# Designing a minibinder for a mycobacterial polyketide cyclase

The surface to be covered on this polyketide cyclase from Mycobacteriaceae runs from a helical face, across an acidic loop, to a patch of aromatic and aliphatic side chains. A 71-residue helical minibinder lies over it.

Target sequence: MAESTTAQDTLRGEILNAALYDWVPMVEVNQIVTLQELAATDAERFGLVTTVIRALLDDGLVGVGDLPGDGNQTPDWGLSVDAVIARIHDEYVVHHGEPIEWEFRIWIGLTAKGRVVAEQLAAQAKTEGA

Starting binder: SRRYEERLARLEAALEGMDVEELVEESRGDPERFRGAMYLLAIERARARGDEVPAAVVDKALRFLERLARQ

Backbone model:
Amino acid sequence: MAESTTAQDTLRGEILNAALYDWVPMVEVNQIVTLQELAATDAERFGLVTTVIRALLDDGLVGVGDLPGDGNQTPDWGLSVDAVIARIHDEYVVHHGEPIEWEFRIWIGLTAKGRVVAEQLAAQAKTEGA
Amino acid sequence: SRRYEERLARLEAALEGMDVEELVEESRGDPERFRGAMYLLAIERARARGDEVPAAVVDKALRFLERLARQ
């Protein structure tokens, strides 16, 4: 509930925007939540991050995985959405106090569909006077 | 590898001449620059902890520094 629709929409949009420039490591996702004050507690932070990443995966907008070897690839562990979220929970949530387990181990990148959506959102923000 | 060591050395030299925390504060009004600055801070903290920074992360940081220098 503290990760309301507004906070979710904000984080979703920020991840998609960040991914337009380059693959996004989990440390960057975590920093967005902090810098934009999207969560008041760690429990809210963890719930918000996992909820938004699950939604992005469900919508087919991103892949999540290891840093790709080639610049044309999208990160992809080759796991079901449930398994991806379970792994993020283990590395990011359970081991949050051990940054080596998640900061540069979990990467997010756009799918072809995700790039279209991200570009559309970026264009929309410009017309709304941003 | 030799390429990794060379690029890491370039990154560390650039960071040594830079106050990364000050860059973060100066960049608060520019989301793209702020994201890059916070990324550098995360790398600096990881290095201080003795954590390995993957080669691709070093490359990404160097690309950000190149973009910053164009300003």

All structures and binding effects here are model predictions, and experiments might show something different.

At the start, binder helix 3 stretches from target L35 and Q31 past target P25 to target F104 and E103. The following loop meets target I100 and F104, and helix 4 lies against target L67, W107 and D22. Each candidate is made from, and compared with, the parent sequence, meaning the best design so far. Substitutions always refer to the binder.

## Helix 3 and its surroundings

The E5R variant is predicted to bind the target about as avidly as the parent sequence. Position 5 lies in helix 1, where neither glutamate nor arginine keeps contact with the target, which probably explains why reversing the charge matters little. The substitution is not retained here.

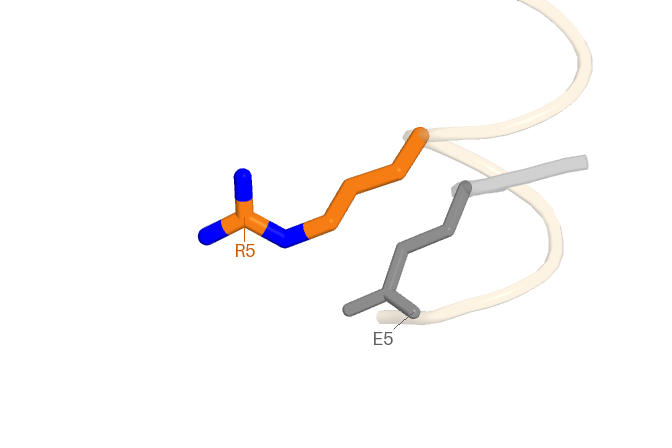
E5R is shown with the old side chain gray and the new one orange; target residues, blue in close-ups, are too distant to appear. Here and below, any dashes link polar atoms that lie close in one sampled model; the description keeps to bonds found in a majority of the models.

Following M38H, the target is expected to be bound about as well as before. Histidine rests against target Q31 and L35 as methionine does, although the backbone hydrogen bond to target Q31 disappears. This helix 3 position seems not to need methionine specifically, and the parent sequence stands.

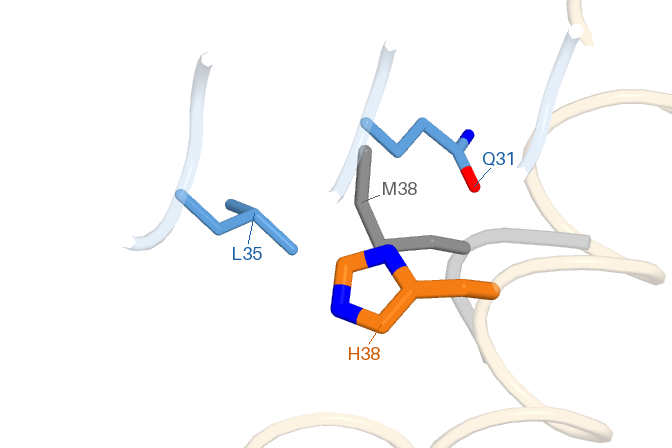
M38H is shown beside target Q31 and L35.

If the binder receives E32V/F34V/R49L, it is predicted to bind far less strongly. In the parent's helix 3, E32 has no lasting contact, F34 leans on target L35, and R49 lies against target P99 while pairing with target E103. Valine offers less surface than phenylalanine, and leucine cannot form a salt bridge. Either loss could matter, but the candidate cannot be placed reliably on the target, and it is dropped.

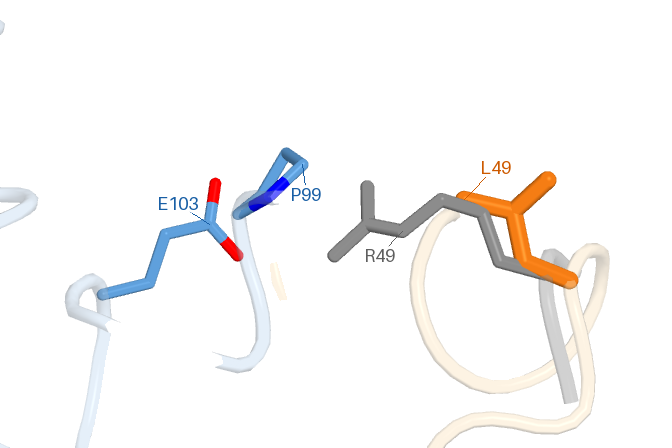
R49L is overlaid on the earlier pose, near target P99 and E103.

Carrying M38Q/D51V/A56M, the modelled complex appears far less stable, so the parent is kept. These substitutions alter the residues facing target Q31 and L35 from helix 3, target I100 from the loop, and target L67 from helix 4. Methionine might crowd the space that alanine fills, but without a trustworthy pose the cause remains open.

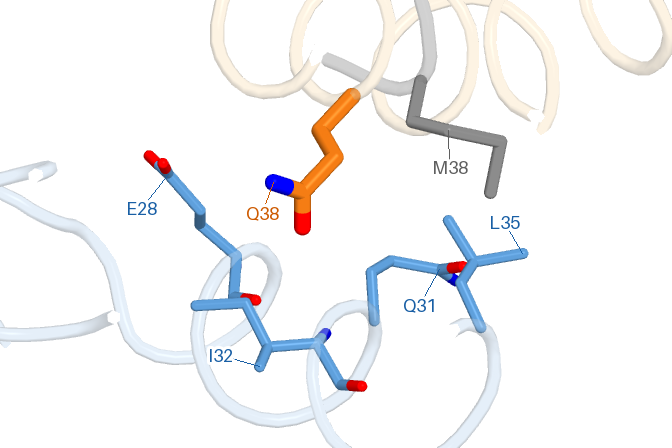
M38Q is shown with target E28, Q31, I32 and L35.

In the E32F/D51R/K60Y variant, predicted recognition of the target is far poorer. In the parent, K60 on helix 4 forms a salt bridge with target D22 and a hydrogen bond to the backbone of target W23. Tyrosine lacks the charge for that bridge. However, the candidate also reverses a charge beside target I100 and adds a ring at binder position 32, and it yields no dependable pose to separate these effects. It is set aside.

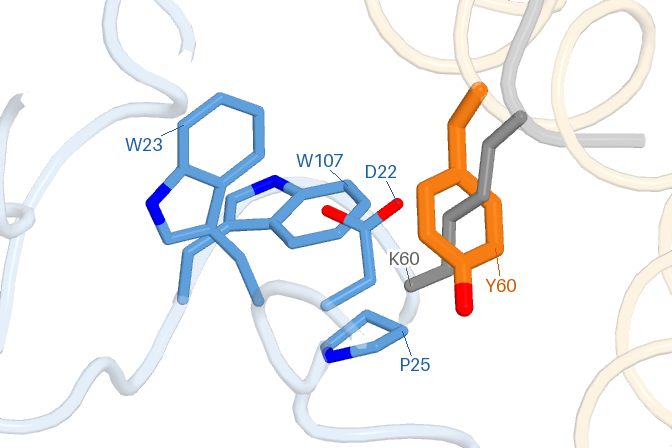
K60Y is shown with target D22, W23, P25 and W107.

The binder bearing M38Q/R49M/A56Y is predicted to stick to the target far worse than the parent sequence, which stays. Methionine cannot replace arginine's charge pairing with target E103, and tyrosine brings bulk where alanine meets target L67. Again the binding geometry is uncertain. M38Q recurs among these unfavorable combinations, but never alone, so it cannot be assigned the blame.

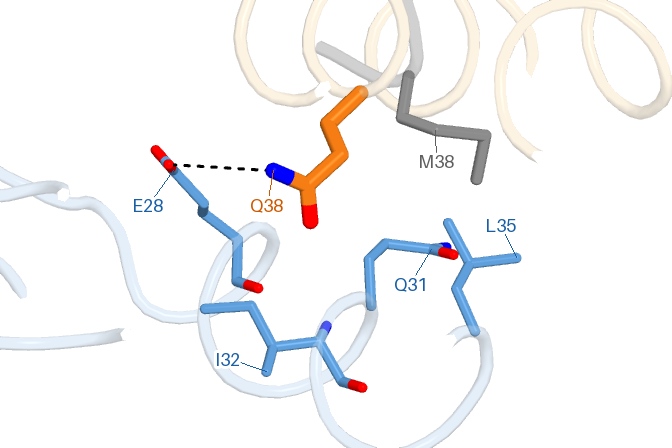
M38Q in this candidate is shown near target E28, Q31, I32 and L35.

The Y39L variant is expected to bind more avidly than the parent sequence. Tyrosine on helix 3 lies against target P25 and F104, whereas leucine only grazes the latter. The contacts do not explain the gain, although a smaller side chain may let the helix settle more comfortably. Y39L is carried forward.

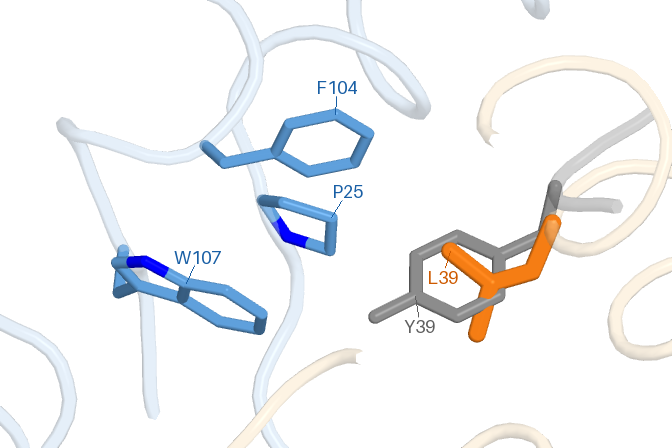
Y39L is shown with target P25, F104 and W107.

## Around target Q31 and L35, and away from the interface

Following E5R/M38G/V53I, the target is predicted to be bound better than by the parent sequence. Binder R5 still has no lasting contact. G38 gives up methionine's packing but keeps the backbone hydrogen bond to target Q31, while I53 in the loop rests on target F104, which valine only brushes. Elsewhere, binder V24 and R28 now engage target L35, binder F34 reaches target Q36, and binder A42 leaves target V27.

Glycine may allow a closer approach, and isoleucine adds hydrophobic reach, but their contributions are not isolated. All three substitutions enter the parent sequence.

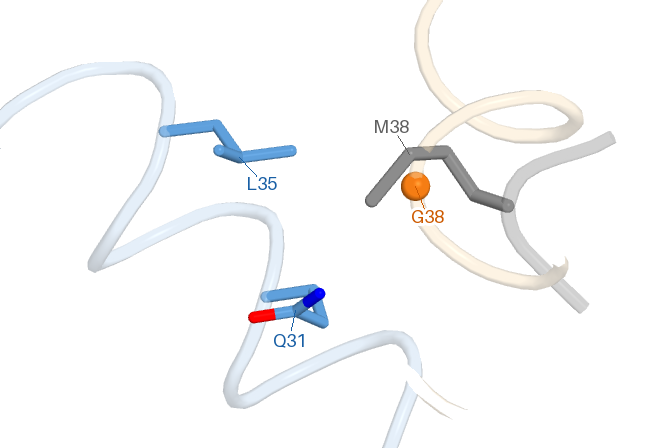
M38G is shown beside target Q31 and L35.

If this binder receives F34L, it is predicted to bind far more strongly. Leucine on helix 3 keeps the contact with target L35 and gives up the one with target Q36, while binder E32 gains a hydrogen bond to target Y21. Leucine plausibly fits this surface better than the broad phenyl ring, letting its neighbors adjust. F34L joins the parent sequence.

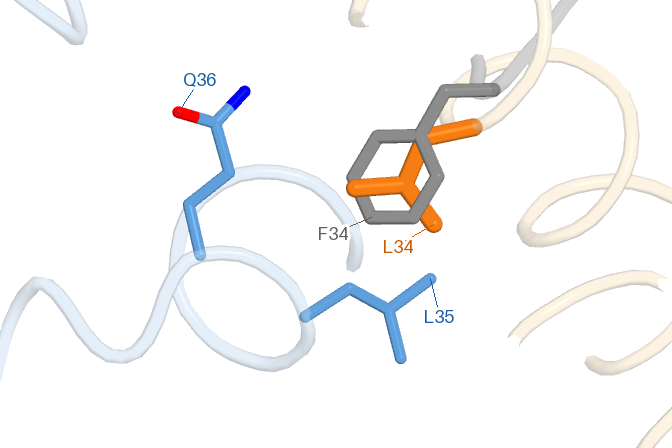
F34L is shown with target L35 and Q36.

Carrying R28V, the computed complex appears about as stable as the parent's. The loop arginine donates a hydrogen bond to the backbone of target L35, and valine keeps no contact. That bond apparently adds little, perhaps because water can replace it. The parent retains R28.

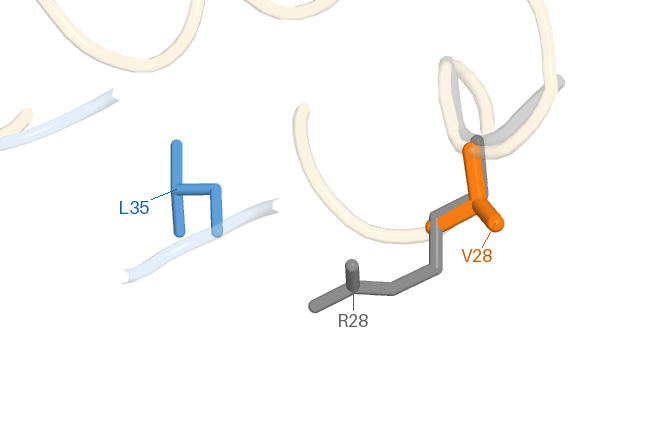
R28V is shown near target L35.

In the E12Q/R47L/L68E variant, predicted recognition is about equal to that of the parent sequence. These positions, in helices 1, 3 and 4 respectively, make no persistent contact with the target before or after, which fits the neutral result. None is adopted.

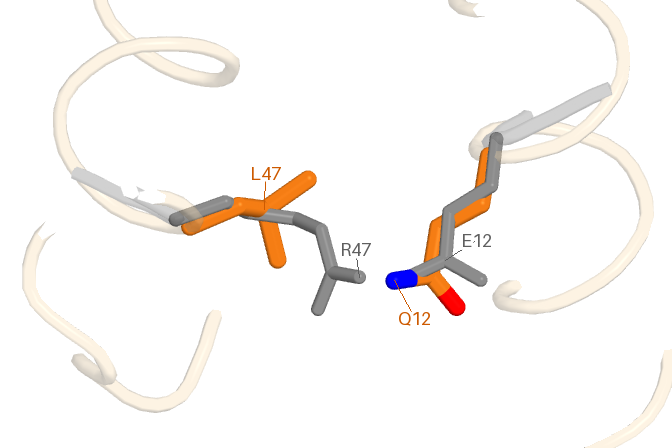
E12Q and R47L are shown with no target residue near enough to draw.

## From target E14 across to W107

The binder bearing V57K is expected to stick to the target worse than the parent sequence. Valine on helix 4 sits against target F104 and W107. Lysine instead pairs with target D22 and lies against target W23, with the binder in a different pose. The new salt bridge seems not to repay the lost hydrophobic packing, and V57 stays.

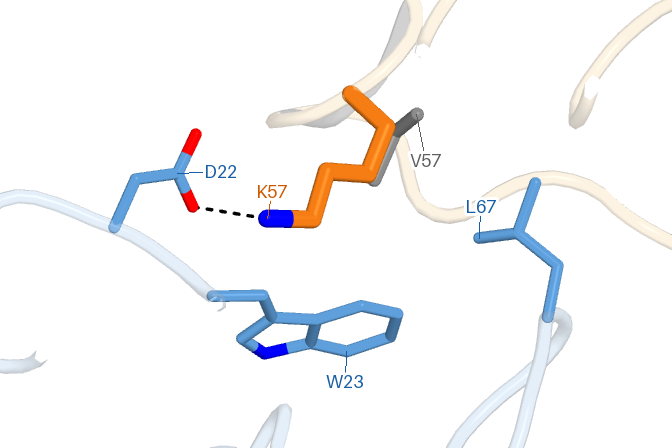
V57K is shown with target D22, W23 and L67, with the old binder overlaid on the new pose.

The R35E/A42E/R63K variant is predicted to bind far less avidly and is discarded. In the current parent, R35 on helix 3 forms a salt bridge with target E14, hydrogen bonds to target N17, and lies along target N17, A18 and I32. Binder A42 touches target Q31, and binder R63 pairs with target D22. No reliable pose emerges, but adding glutamates opposite an acidic surface could well cause repulsion. R63K, by contrast, preserves charge.

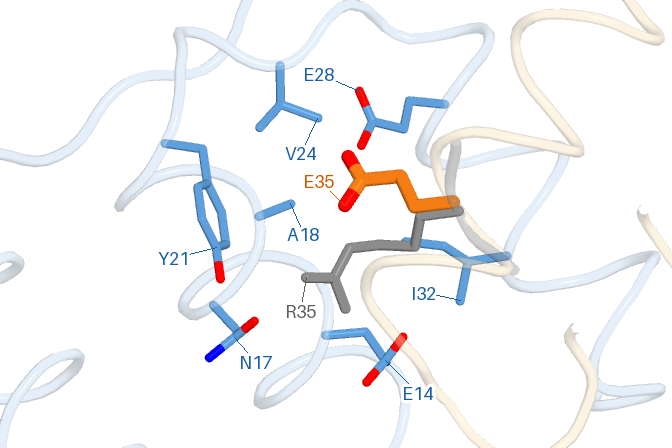
R35E is overlaid on the earlier pose, among target residues including E14, N17, A18 and I32.

Following R35P, the target is expected to be bound worse, so arginine is retained. Proline keeps only the contact with target A18. Binder P31, L39 and K60 find new contacts with target N17, E28 and W107 respectively, but binder A42 leaves target Q31 and binder K60 loses its salt bridge to target D22. This single substitution suggests that arginine's charge and reach matter, though proline may also disturb the helix.

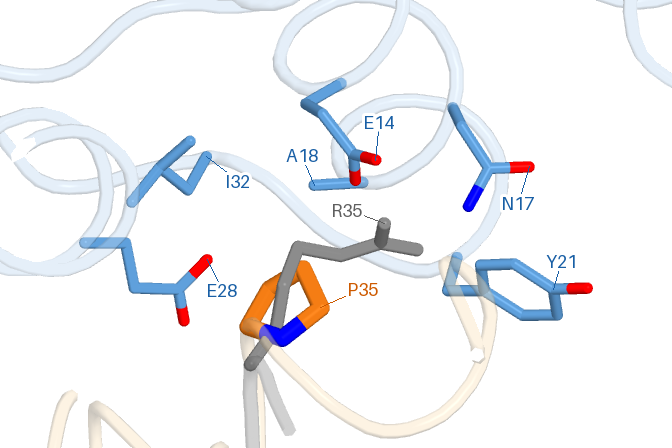
R35P is shown with target E14, N17, A18, Y21, E28 and I32.

If the binder receives G38Q/L39Y/A46G, its predicted binding is far weaker. Along helix 3, Q38 touches target Q31 without the backbone hydrogen bond, and G46 loses alanine's contact with target F104. Y39 meets target P25, F104 and W107, where leucine merely skims target V27. Binder A42 and I43 gain packing, but binder V24 and R28 release target L35, and binder R35 loses its hydrogen bond to target N17. Bulk in mid-helix may tilt the binder away from that end, so added contacts need not mean a better fit. The parent stands.

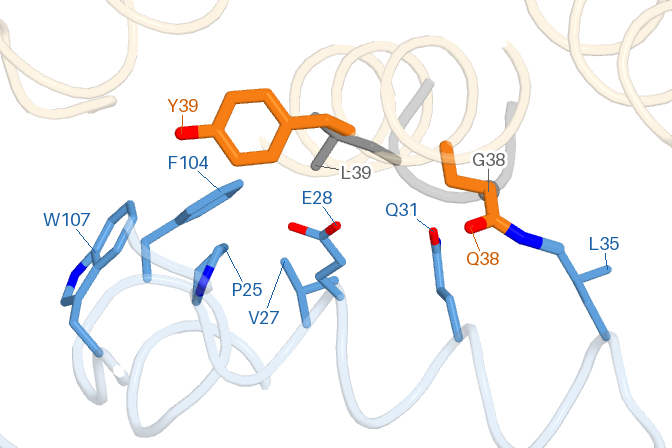
L39Y and G38Q are shown among target residues including P25, Q31, F104 and W107.

Carrying L34V/R35Y/V57S, the modelled complex appears far less stable. The pose shifts: V34 leaves target L35 and only grazes target F104, while Y35 moves to target D22, W23, P25 and W107. S57 loses valine's aromatic partners and just brushes target W23 and L67. Contacts with target Y21 and Q31 also disappear. The original side chains probably help hold the binder in register together, and they are kept.

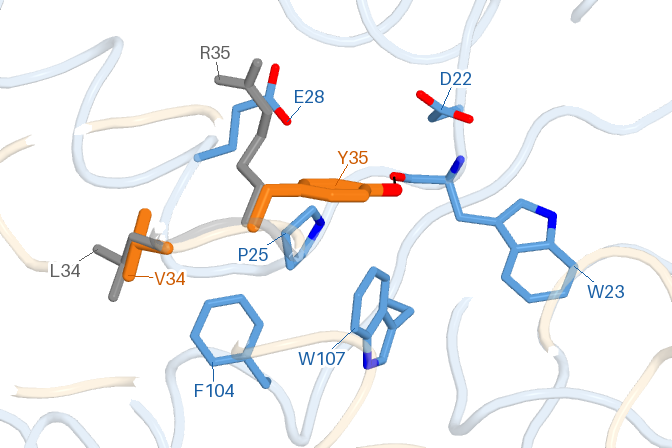
R35Y and L34V are shown near target D22, W23, P25, F104 and W107, with the old binder overlaid on the new pose.

## The edges near target Y21, I100 and L35

In the E32M variant, computed recognition is about equal to the parent's. Methionine on helix 3 still lies against target Y21 but lacks glutamate's hydrogen bond, suggesting that packing suffices here. The parent is unchanged.

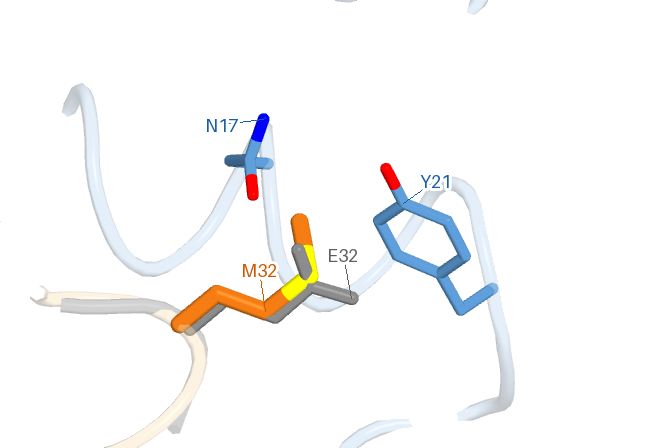
E32M is shown with target N17 and Y21.

The binder bearing D51Y/E52V/I53W is predicted to stick far worse than the parent sequence. In this loop, Y51 removes a negative charge near target E103 and touches target F104 as well as I100. W53 keeps contact with target F104, while V52 loses a marginal one. Meanwhile, binder A46 and P54 come off target F104, and binder K60 loses its salt bridge to target D22. The large rings may displace their neighbors, and the candidate is not retained.

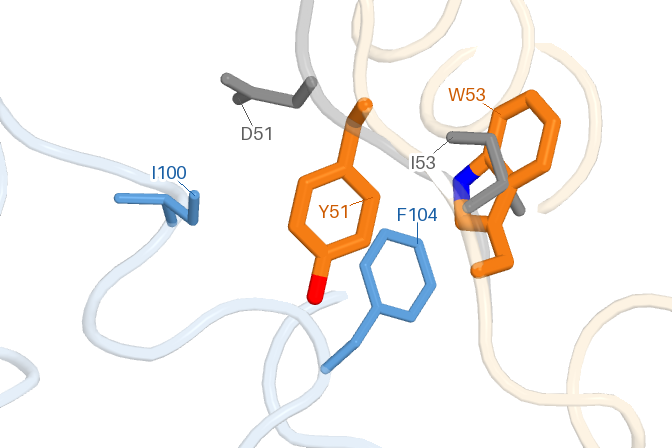
D51Y and I53W are shown with target I100 and F104.

The R28S variant is expected to bind about as avidly as the parent sequence, which is kept. Like valine, serine in this loop gives up the hydrogen bond to the backbone of target L35, supporting the inference that it is dispensable.

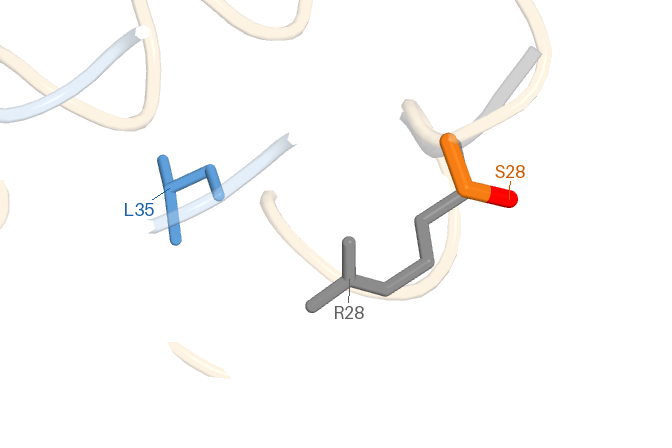
R28S is shown near target L35.

## The interface as a whole

The best design overall carries E5R/F34L/M38G/Y39L/V53I. It is predicted to bind far better than the starting binder, and its interface is modelled with confidence.

Final binder: SRRYRERLARLEAALEGMDVEELVEESRGDPERLRGAGLLLAIERARARGDEIPAAVVDKALRFLERLARQ

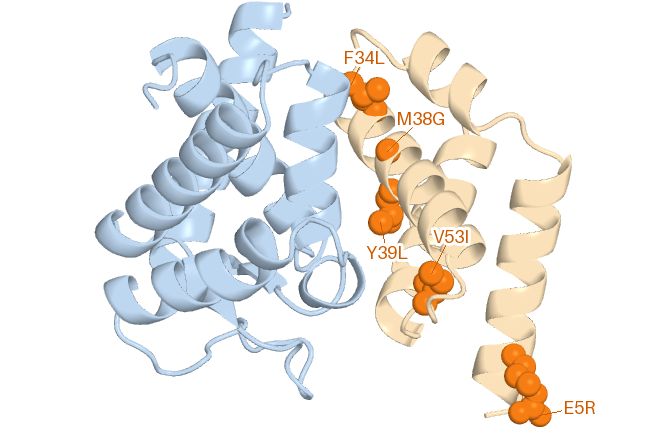
The final complex shows the target in pale blue and the binder in pale orange, with side chains that differ from the start as orange spheres.

The predictions favor modest side chains along binder helix 3: leucine at 34 against target L35 and leucine at 39, each supported by a single substitution. Glycine at 38 and alanines at 42 and 46 fit this picture, though their evidence comes from combinations. Around target F104 and W107, the favored binder presents compact hydrophobic residues, I53, P54 and V57.

The predictions also favor positive side chains opposite the target's acids: binder R35 with target E14, binder R49 with target E103, binder K60 with target D22 and E28, and binder R63 with target D22. Of these, only R35 is tested alone. The peripheral hydrogen bonds from binder positions 28 and 32 appear optional. What the models suggest avoiding is removing those positive charges, placing lysine at 57, and crowding the middle of helix 3 or the following loop with large side chains.